# Designing a minibinder against a bacterial alpha/beta hydrolase

Target, a bacterial alpha/beta hydrolase family protein: MTRNAIIFHGTGGNPDVLWYPWLDRQLTERGYQVERPYYPSLNVEPISTFLPKVLDGRLFDADTVLVGHSGGAALLLALLEHLQAPVAQTILVAGYATRPNDSDEPVLQDGYDWDRIRSNGGELYFINSITDPYGCDATQGRLMFDNLGGTQIVRDDGHFGDFDQPYDTFELIDRLIVPTRPDHDSEPHIPAAGEPSIPEIEVDETVAPRPEEEVADVARADVRP

Starting minibinder, 63 residues: MRIQIYELNGKTVKMTLKDGKLRVEYKDKTLTIDVSGIKVPDDAAEVYRELIKEKLGVDVFDL

Predicted structure:
Amino acid sequence: MTRNAIIFHGTGGNPDVLWYPWLDRQLTERGYQVERPYYPSLNVEPISTFLPKVLDGRLFDADTVLVGHSGGAALLLALLEHLQAPVAQTILVAGYATRPNDSDEPVLQDGYDWDRIRSNGGELYFINSITDPYGCDATQGRLMFDNLGGTQIVRDDGHFGDFDQPYDTFELIDRLIVPTRPDHDSEPHIPAAGEPSIPEIEVDETVAPRPEEEVADVARADVRP
Amino acid sequence: MRIQIYELNGKTVKMTLKDGKLRVEYKDKTLTIDVSGIKVPDDAAEVYRELIKEKLGVDVFDL
């Protein structure tokens, strides 16, 4: 049984730039069959016209890993909504679900069936930067995470590759993609640089409830959504 | 199970929300908080912001 991975480039991009060829090599060495399709009309054609082209003749199953960058990540929301069965993992790099800065985004739908996307996406990862120059930032990542669950990762790293941001490797993604399909409850391994392996000190404190000091007004309707 | 990882300004904070517990990991320390009584579990880190700062030495909203 051969696992497949599909890497979707961003708006105005192509499959042979940035970290896409590097990730292909990493996954190919691990036994993946990797596709890096070229879609010059990604985020140019309306999603309703474009999505059938992505689906045509392509295999999506429980051993599939999907990786999307920017507009290619936004594409994955519509793709997952359409699938009839789950993939293994879906990784959205600099993804977004609403129009950043009110820009025209043909790859987006007006709304999403989040339950269906969640049921099909496998292990979901949202990787966004607080300094994203296009508004594909941590607010977008949080929006998707709030609706879909999974893992939100926040960094300060621009667009994770752009026309003026060289980004030839992306080791985080390589470590998120496992050789075998993990248990859906499995915690991803994300090592901290230079962090020693030291026995942890665990403090298990329960703040609520304290009888006399229970702050019922933590339900502050005007301060919290 | 919901996981959030912040890697900002040389600091890494990992927060895992599972089974009514919020586990916050920073450096070599871990704090586990029973958050089953909170109306909106996604607000747990904000509700316990000061406790996290006191016990772990990190402000998760000012990294």
């Amino acid at each position: 049984m051969t696992r497949n991975a599909i890497i979707f480039h961003g708006t105005g991009g192509n499959p042979d730039v940035l970290w896409y060829p590097w990730l292909d090599r990493q996954l190919t060495e691990r036994g993946y069959q990797v596709e890096r399709p070229y879609y010059p009309s990604l985020n140019v054609e309306p999603i309703s016209t474009f999505l059938p082209k992505v689906l045509d003749g392509r295999l999506f199953d429980a051993d599939t890993v999907l990786v999307g960058h920017s507009g290619g990540a936004a594409l994955l929301l519509a793709l997952l909504e359409h699938l009839q069965a789950p993939v293994a993992q879906t990784i959205l790099v600099a993804g977004y679900a609403t129009r950043p800065n009110d820009s025209d985004e043909p790859v987006l739908q007006d709304g999403y069936d989040w339950d269906r996307i969640r049921s099909n996406g496998g292990e979901l990862y949202f990787i966004n930067s607080i300094t994203d120059p296009y508004g594909c930032d941590a607010t977008q990542g949080r929006l998707m995470f709030d609706n879909l669950g999974g893992t939100q990762i926040v960094r300060d790293d621009g667009h994770f590759g752009d026309f003026d941001q060289p980004y030839d490797t992306f080791e985080l993604i390589d470590r998120l993609i496992v050789p075998t399909r993990p248990d859906h409850d499995s915690e991803p391994h994300i090592p901290a640089a230079g962090e020693p392996s030291i026995p942890e000190i665990e403090v298990d404190e329960t703040v609520a409830p304290r009888p006399e000091e229970e702050v019922a007004d933590v339900a502050r309707a005007d301060v919290r959504p | 199970m919901r996981i959030q990882i912040y890697e900002l300004n040389g600091k890494t904070v990992k927060m895992t929300l599972k089974d009514g517990k919020l586990r916050v990991e920073y450096k070599d320390k871990t704090l586990t908080i029973d958050v089953s009584g909170i109306k909106v579990p996604d607000d747990a880190a904000e509700v316990y912001r000061e406790l996290i700062k006191e016990k772990l030495g990190v402000d998760v909203f000012d990294l």

The site centres on an exposed target strand, Thr151 to Arg155. The binder's first strand pairs with it, binder Ile3, Ile5 and Glu7 making backbone hydrogen bonds to target Gly150, Gln152 and Val154. Beside this pairing lie a target helix bearing Phe145 and Asp146, and target loops bearing Ile130 and Thr206.

All structures and binding outcomes here are computed, not measured. Each step starts from the best design so far, and its swaps are dropped unless described as kept.

## Step 1: M1S + T12M

From what the model says, M1S + T12M likely has no effect on binding. Binder Met1 only grazes target Gly150 and Ser186, and serine still brushes Gly150 in a shifted pose. Position 12, on the binder's second strand, makes no lasting contact either way, so neither swap has much interface to disturb.

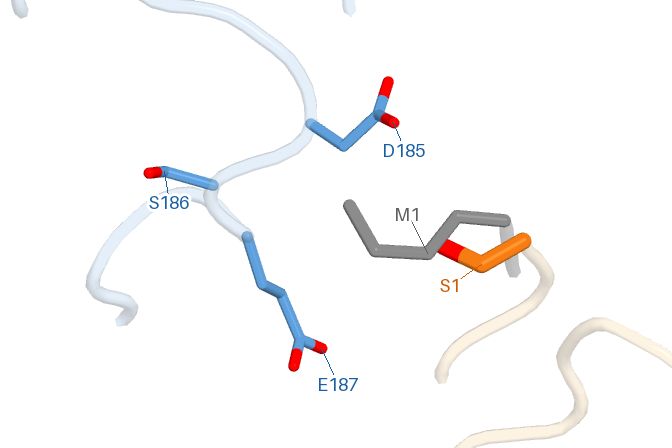
M1S, with the old side chain gray, the new one orange, and target Asp185, Ser186 and Glu187 blue. Only one of the repeated predictions is pictured each time, with dashes for its possible hydrogen bonds; a bond that most other predictions lack is treated as absent in the text.

## Step 2: Y6Q

Y6Q probably impairs binding severely. Binder Tyr6, on the pairing strand, rests against target Val154, and with glutamine the binder cannot be placed reliably. A flexible polar amide is presumably a poor substitute for a broad ring over a hydrophobic valine.

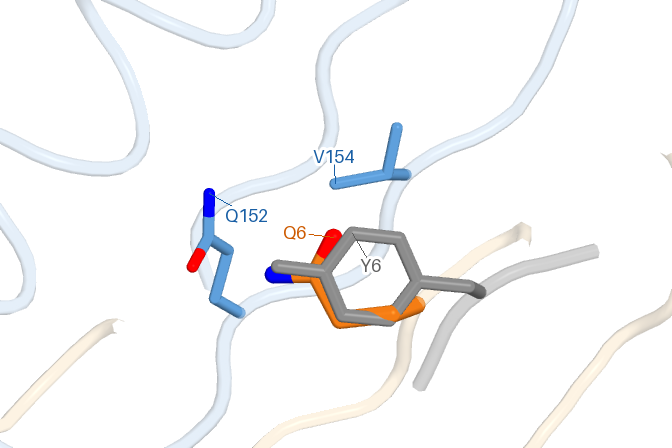
Y6Q overlaid on the earlier pose, with target Gln152 and Val154.

## Step 3: Q4W

In silico, the Q4W variant's affinity falls far below that of the best design so far. Gln4, on the binder's first strand, lies against target Phe145 and hydrogen-bonds to Gln152. Tryptophan retains the Phe145 contact but not the bond. The pose also moves, and binder Arg2 loses its hydrogen bond to the Phe145 backbone. Extra bulk apparently cannot repay these polar losses.

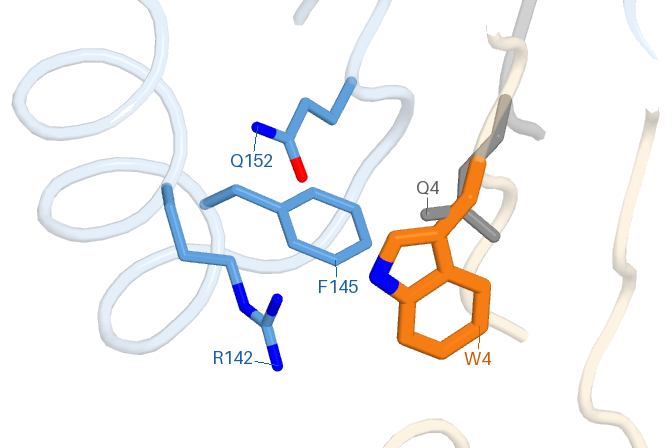
Q4W with target Arg142, Phe145 and Gln152.

## Step 4: I5L

According to the model, I5L likely diminishes binding greatly. Binder Ile5 sits mid-strand, bonding through its backbone to target Gln152 and Val154 while its side chain meets Ile153. The leucine variant yields no trustworthy complex. Isoleucine branches next to the backbone, which favors strand geometry, so shape may matter here beyond hydrophobicity.

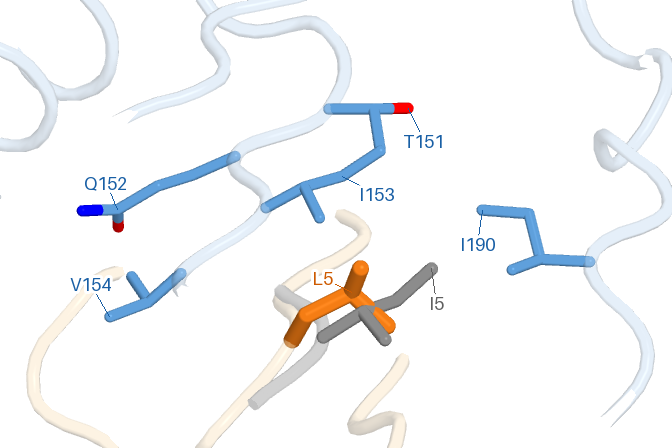
I5L overlaid on the earlier pose, with target Thr151 to Val154 and Ile190.

## Step 5: Y6W + R23A

Y6W + R23A probably makes no difference to binding. Binder Trp6 covers target Val154 as tyrosine does, although the pose adjusts and binder Leu8 loses touch with that valine. Position 23, on the binder's third strand, has no stable contact before or after. Set beside Y6Q, this suggests that position 6 needs a ring or a comparable nonpolar surface.

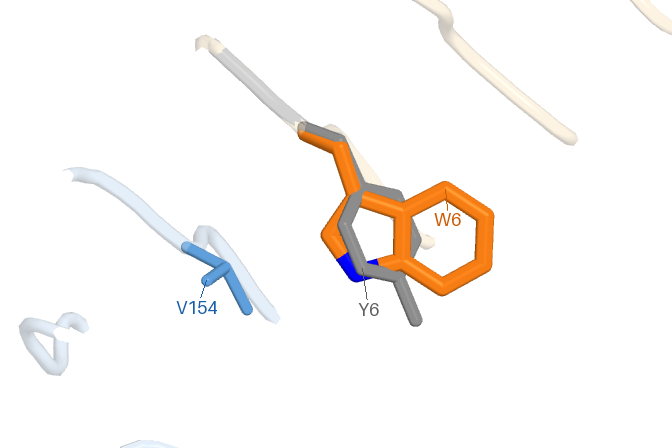
Y6W with target Val154.

## Step 6: E7L + I33M

Computed affinity for E7L + I33M declines sharply relative to the best design so far. Binder Glu7 pairs with the backbone of target Val154 and forms a salt bridge with Arg155, whereas Ile33, on the binder's fourth strand, has no steady partner. The variant finds no convincing pose. Losing the charge pair is the likelier cause, but the swaps are not tested separately.

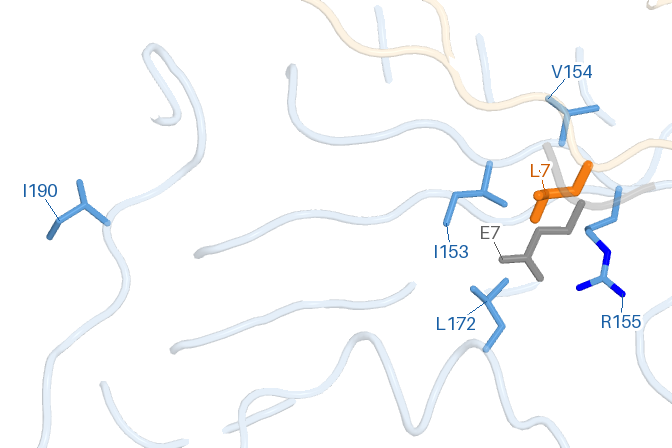
E7L with target Ile153, Val154, Arg155, Leu172 and Ile190.

## Step 7: E25D + D28N

The model indicates that E25D + D28N likely weakens binding a great deal. Neither binder Glu25, on the third strand, nor Asp28, in the following loop, holds a lasting target contact, yet the variant's placement becomes uncertain. The contacts do not explain this loss.

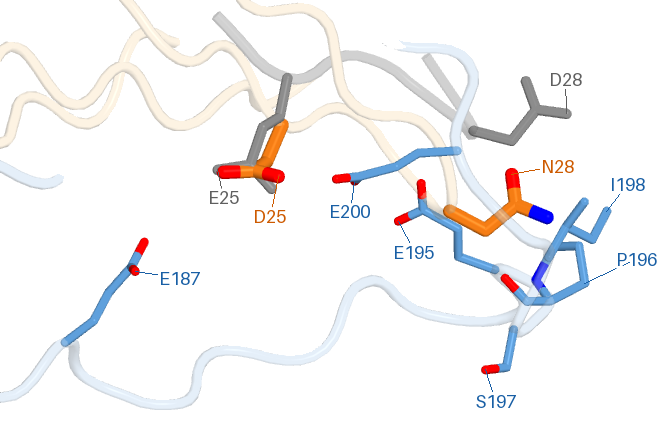
E25D + D28N overlaid on the earlier pose, with target Glu187, Glu195 to Ile198, and Glu200.

## Step 8: T16R + D34Q

T16R + D34Q probably impairs binding badly. On the binder's second strand, Thr16 has no regular partner and arginine just reaches target Glu195. On the fourth, Asp34 rests against target Thr206, while glutamine only skims Val203. The binder docks differently, and neither swap can be blamed alone.

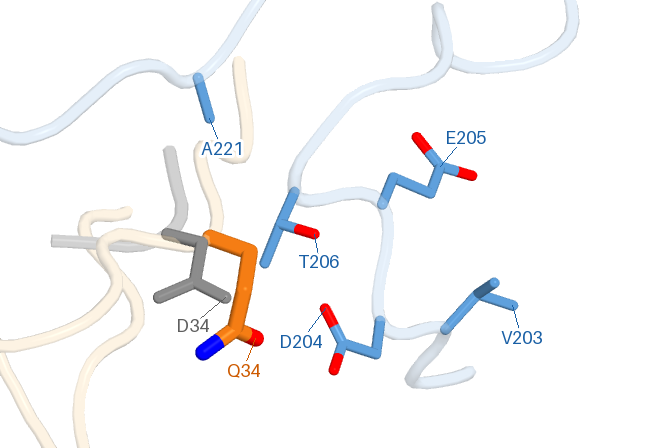
D34Q with target Val203 to Thr206 and Ala221.

## Step 9: Y48F

In silico, the Y48F variant's affinity is on par with the best design so far. Tyr48, in the binder's helix, lightly touches target Val207 and Ala208. Phenylalanine instead grazes target Ile201 in a different pose. With such faint contacts, the hydroxyl seems dispensable.

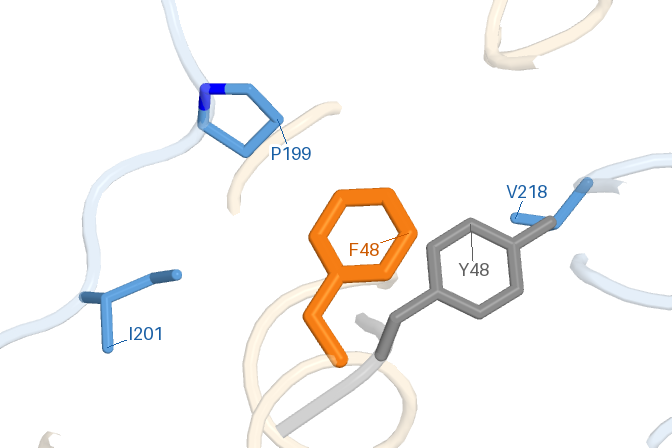
Y48F with target Pro199, Ile201 and Val218.

## Step 10: I3H + K55I

From what the model says, I3H + K55I likely diminishes binding steeply. Binder Ile3 bonds to the backbone of target Gly150 and Gln152 and leans on Thr151. Histidine keeps none of this, and the binder sits differently. Position 55, in the binder's helix, has no settled contact in either form. Disrupted strand pairing is the plausible cause, though K55I may contribute.

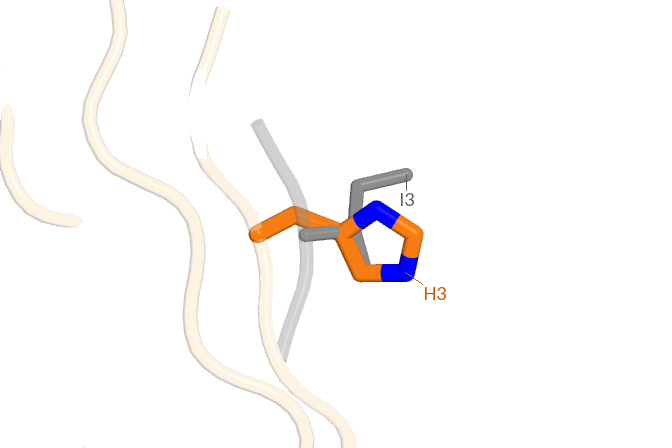
I3H, with no target residue close enough to be drawn.

## Step 11: T32R

T32R probably does major harm to binding. Thr32, on the binder's fourth strand, skims the acidic target loop from Glu202 to Glu205. Arginine might seem a good match for those charges, but no dependable pose emerges. The faint contacts explain little, though losing a compact, strand-favoring residue may matter.

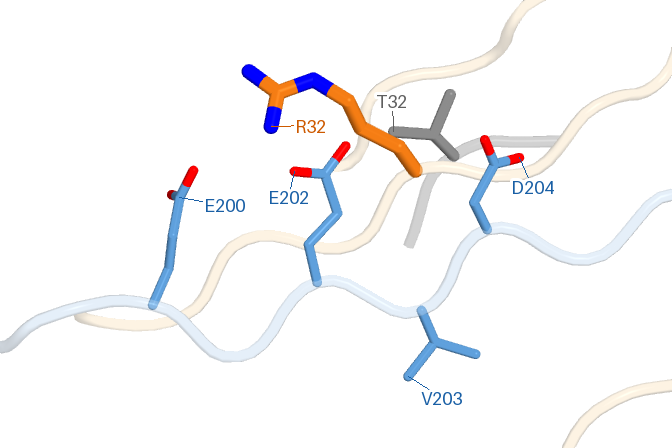
T32R overlaid on the earlier pose, with target Glu200, Glu202, Val203 and Asp204.

## Step 12: Y48H

In silico, the Y48H variant's affinity improves over the best design so far, and the swap is kept. Binder His48 gives up tyrosine's slight contacts with target Val207 and Ala208 and forms no steady replacement. The pose shifts, bringing binder Met1 against target Glu187. The benefit therefore appears indirect, perhaps arising from how the whole binder settles.

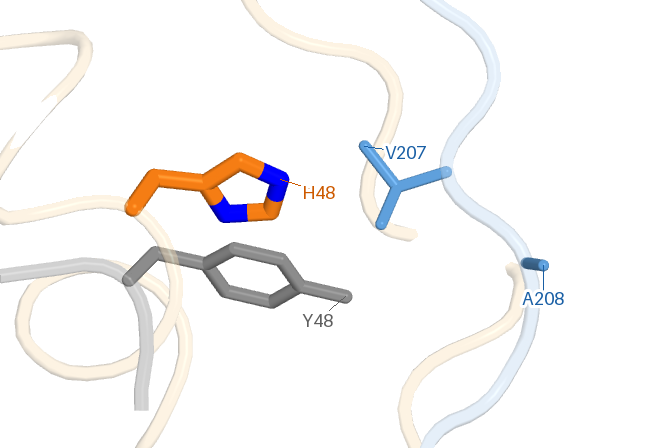
Y48H with target Val207 and Ala208.

## Step 13: Y6F

By the model's account, Y6F likely leaves binding unchanged. Binder Phe6 still lies on target Val154, although the overall pose differs. Tyrosine, tryptophan and phenylalanine all serve where glutamine does not, which points to the aromatic surface, more than the hydroxyl, as the useful feature.

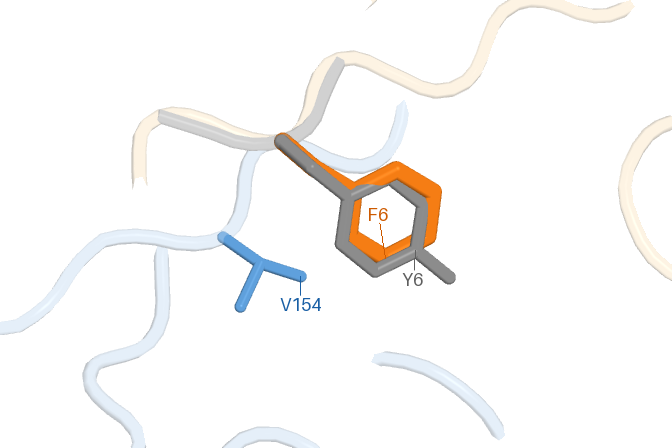
Y6F with target Val154.

## Step 14: K29W

K29W probably impairs binding heavily. Lys29, on the binder's fourth strand, has no persistent target contact, yet with tryptophan the complex cannot be modelled with confidence. No lost contact accounts for this. A bulky ring in place of a flexible charge might disturb the binder itself or its approach to the target.

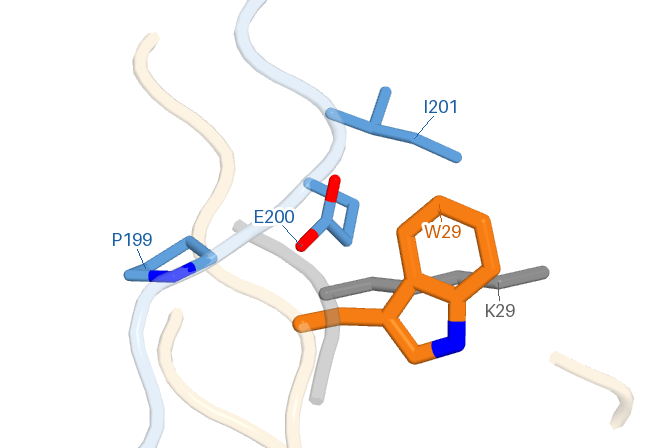
K29W overlaid on the earlier pose, with target Pro199, Glu200 and Ile201.

## Step 15: V40M + E50D

Predicted affinity for V40M + E50D rises above the best design so far, and both swaps are kept. Val40, in a binder loop, has no stable target contact, whereas methionine lies against Arg142, Phe145 and Asp146 of the target helix in a shifted pose. Its longer, flexible side chain suits an aromatic ring and the nonpolar stems of charged residues. Position 50, in the binder's helix, gains no contact, so Met40 is the likelier contributor, though it is never tested alone.

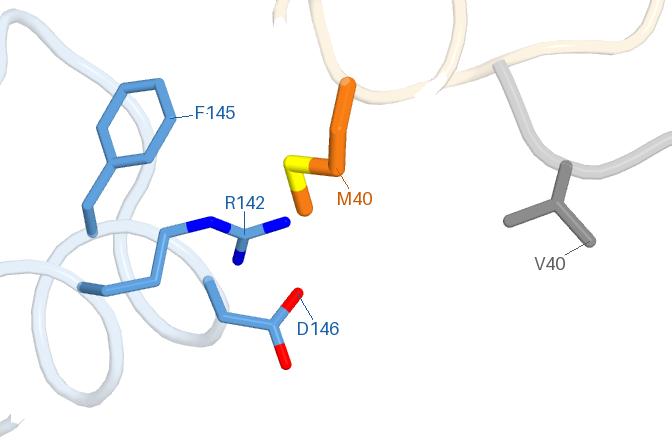
V40M with target Arg142, Phe145 and Asp146.

## Step 16: D34L + K55N

The model suggests that D34L + K55N likely diminishes binding. Binder Asp34 by now only brushes target Pro209, and leucine presses against target Glu202 as the pose moves. Binder position 55 remains without a partner. A hydrophobic group beside a carboxylate may be a poor match, and asparagine may weaken the binder's helix, so either swap could be responsible.

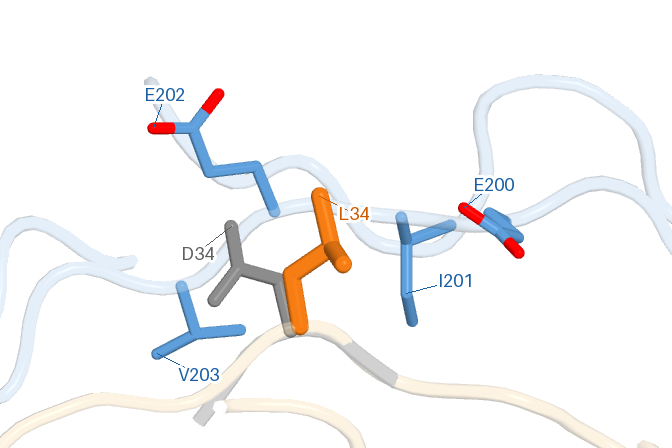
D34L with target Glu200 to Val203.

## Step 17: M1H

M1H probably makes no difference to binding. Binder Met1 now grazes target Gly150 and Pro188, and histidine retains only the Gly150 touch, with some movement of the pose. As with serine earlier, this terminal side chain appears to contribute little.

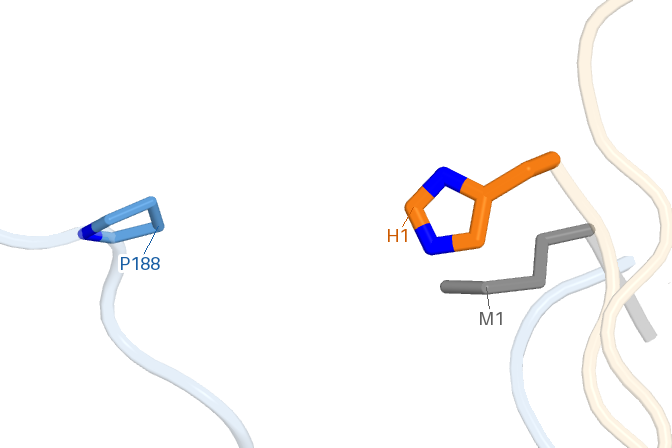
M1H with target Pro188.

## Step 18: L8M + D19N

In silico, affinity for L8M + D19N declines relative to the best design so far. Leu8, on the binder's pairing strand, nestles among target Ile130, Val154, Arg155 and Asp156. Methionine keeps only Ile130 and Arg155 in a shifted pose. Binder loop position 19 has no steady contact either way. Branched leucine may fill this corner better, although an effect of D19N cannot be excluded.

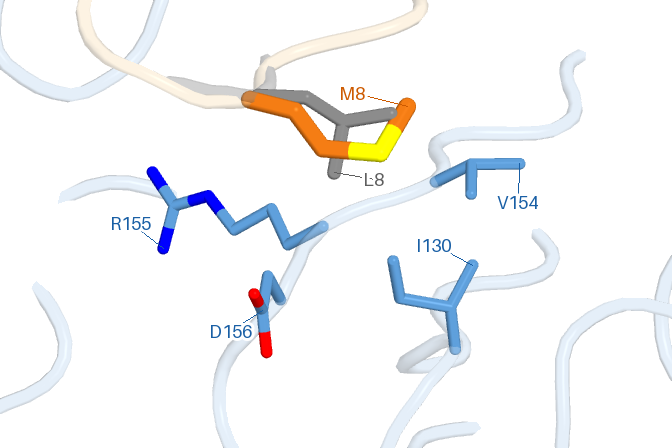
L8M with target Ile130, Val154, Arg155 and Asp156.

## The resulting design

The best design overall carries V40M + Y48H + E50D: MRIQIYELNGKTVKMTLKDGKLRVEYKDKTLTIDVSGIKMPDDAAEVHRDLIKEKLGVDVFDL

It is predicted to bind far better than the start, and its interface is modelled with confidence. The strand pairing persists, while binder Met40 and Pro41 cover target Phe145 and binder Asp28 meets target Ile201. Binder Asp42, initially close to the like charge of target Asp146, now joins its neighbour Asp43 in salt bridges to target Arg142.

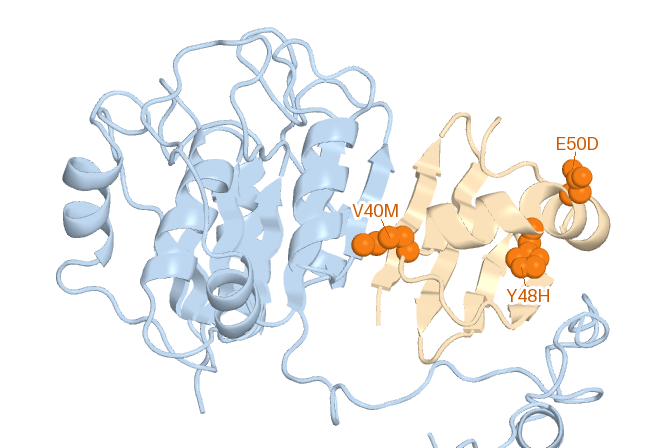
The final complex, with the target pale blue, the binder pale orange and the V40M + Y48H + E50D side chains as orange spheres.

## What this target wants from a binder

The predictions favor a binder strand paired with target Gly150 to Val154. Along it, they prefer isoleucine at binder positions 3 and 5, a hydrogen-bonding glutamine at 4, an aromatic ring at 6, an acid at 7 facing target Arg155, and leucine at 8. The evidence for positions 3, 7 and 8 comes from paired swaps and is less certain.

They also favor a second patch against the target helix, with methionine at binder position 40 and acids at 42 and 43 near target Arg142, although those acids are never varied. Histidine is preferred at binder position 48, apparently for indirect reasons, and position 1 is tolerant.

The predictions argue against tryptophan at binder position 4, leucine at 5 and glutamine at 6. They also discourage large replacements at 29 and 32, and both paired changes involving 34 fare worse, so a binder position with little target contact is not necessarily free to change.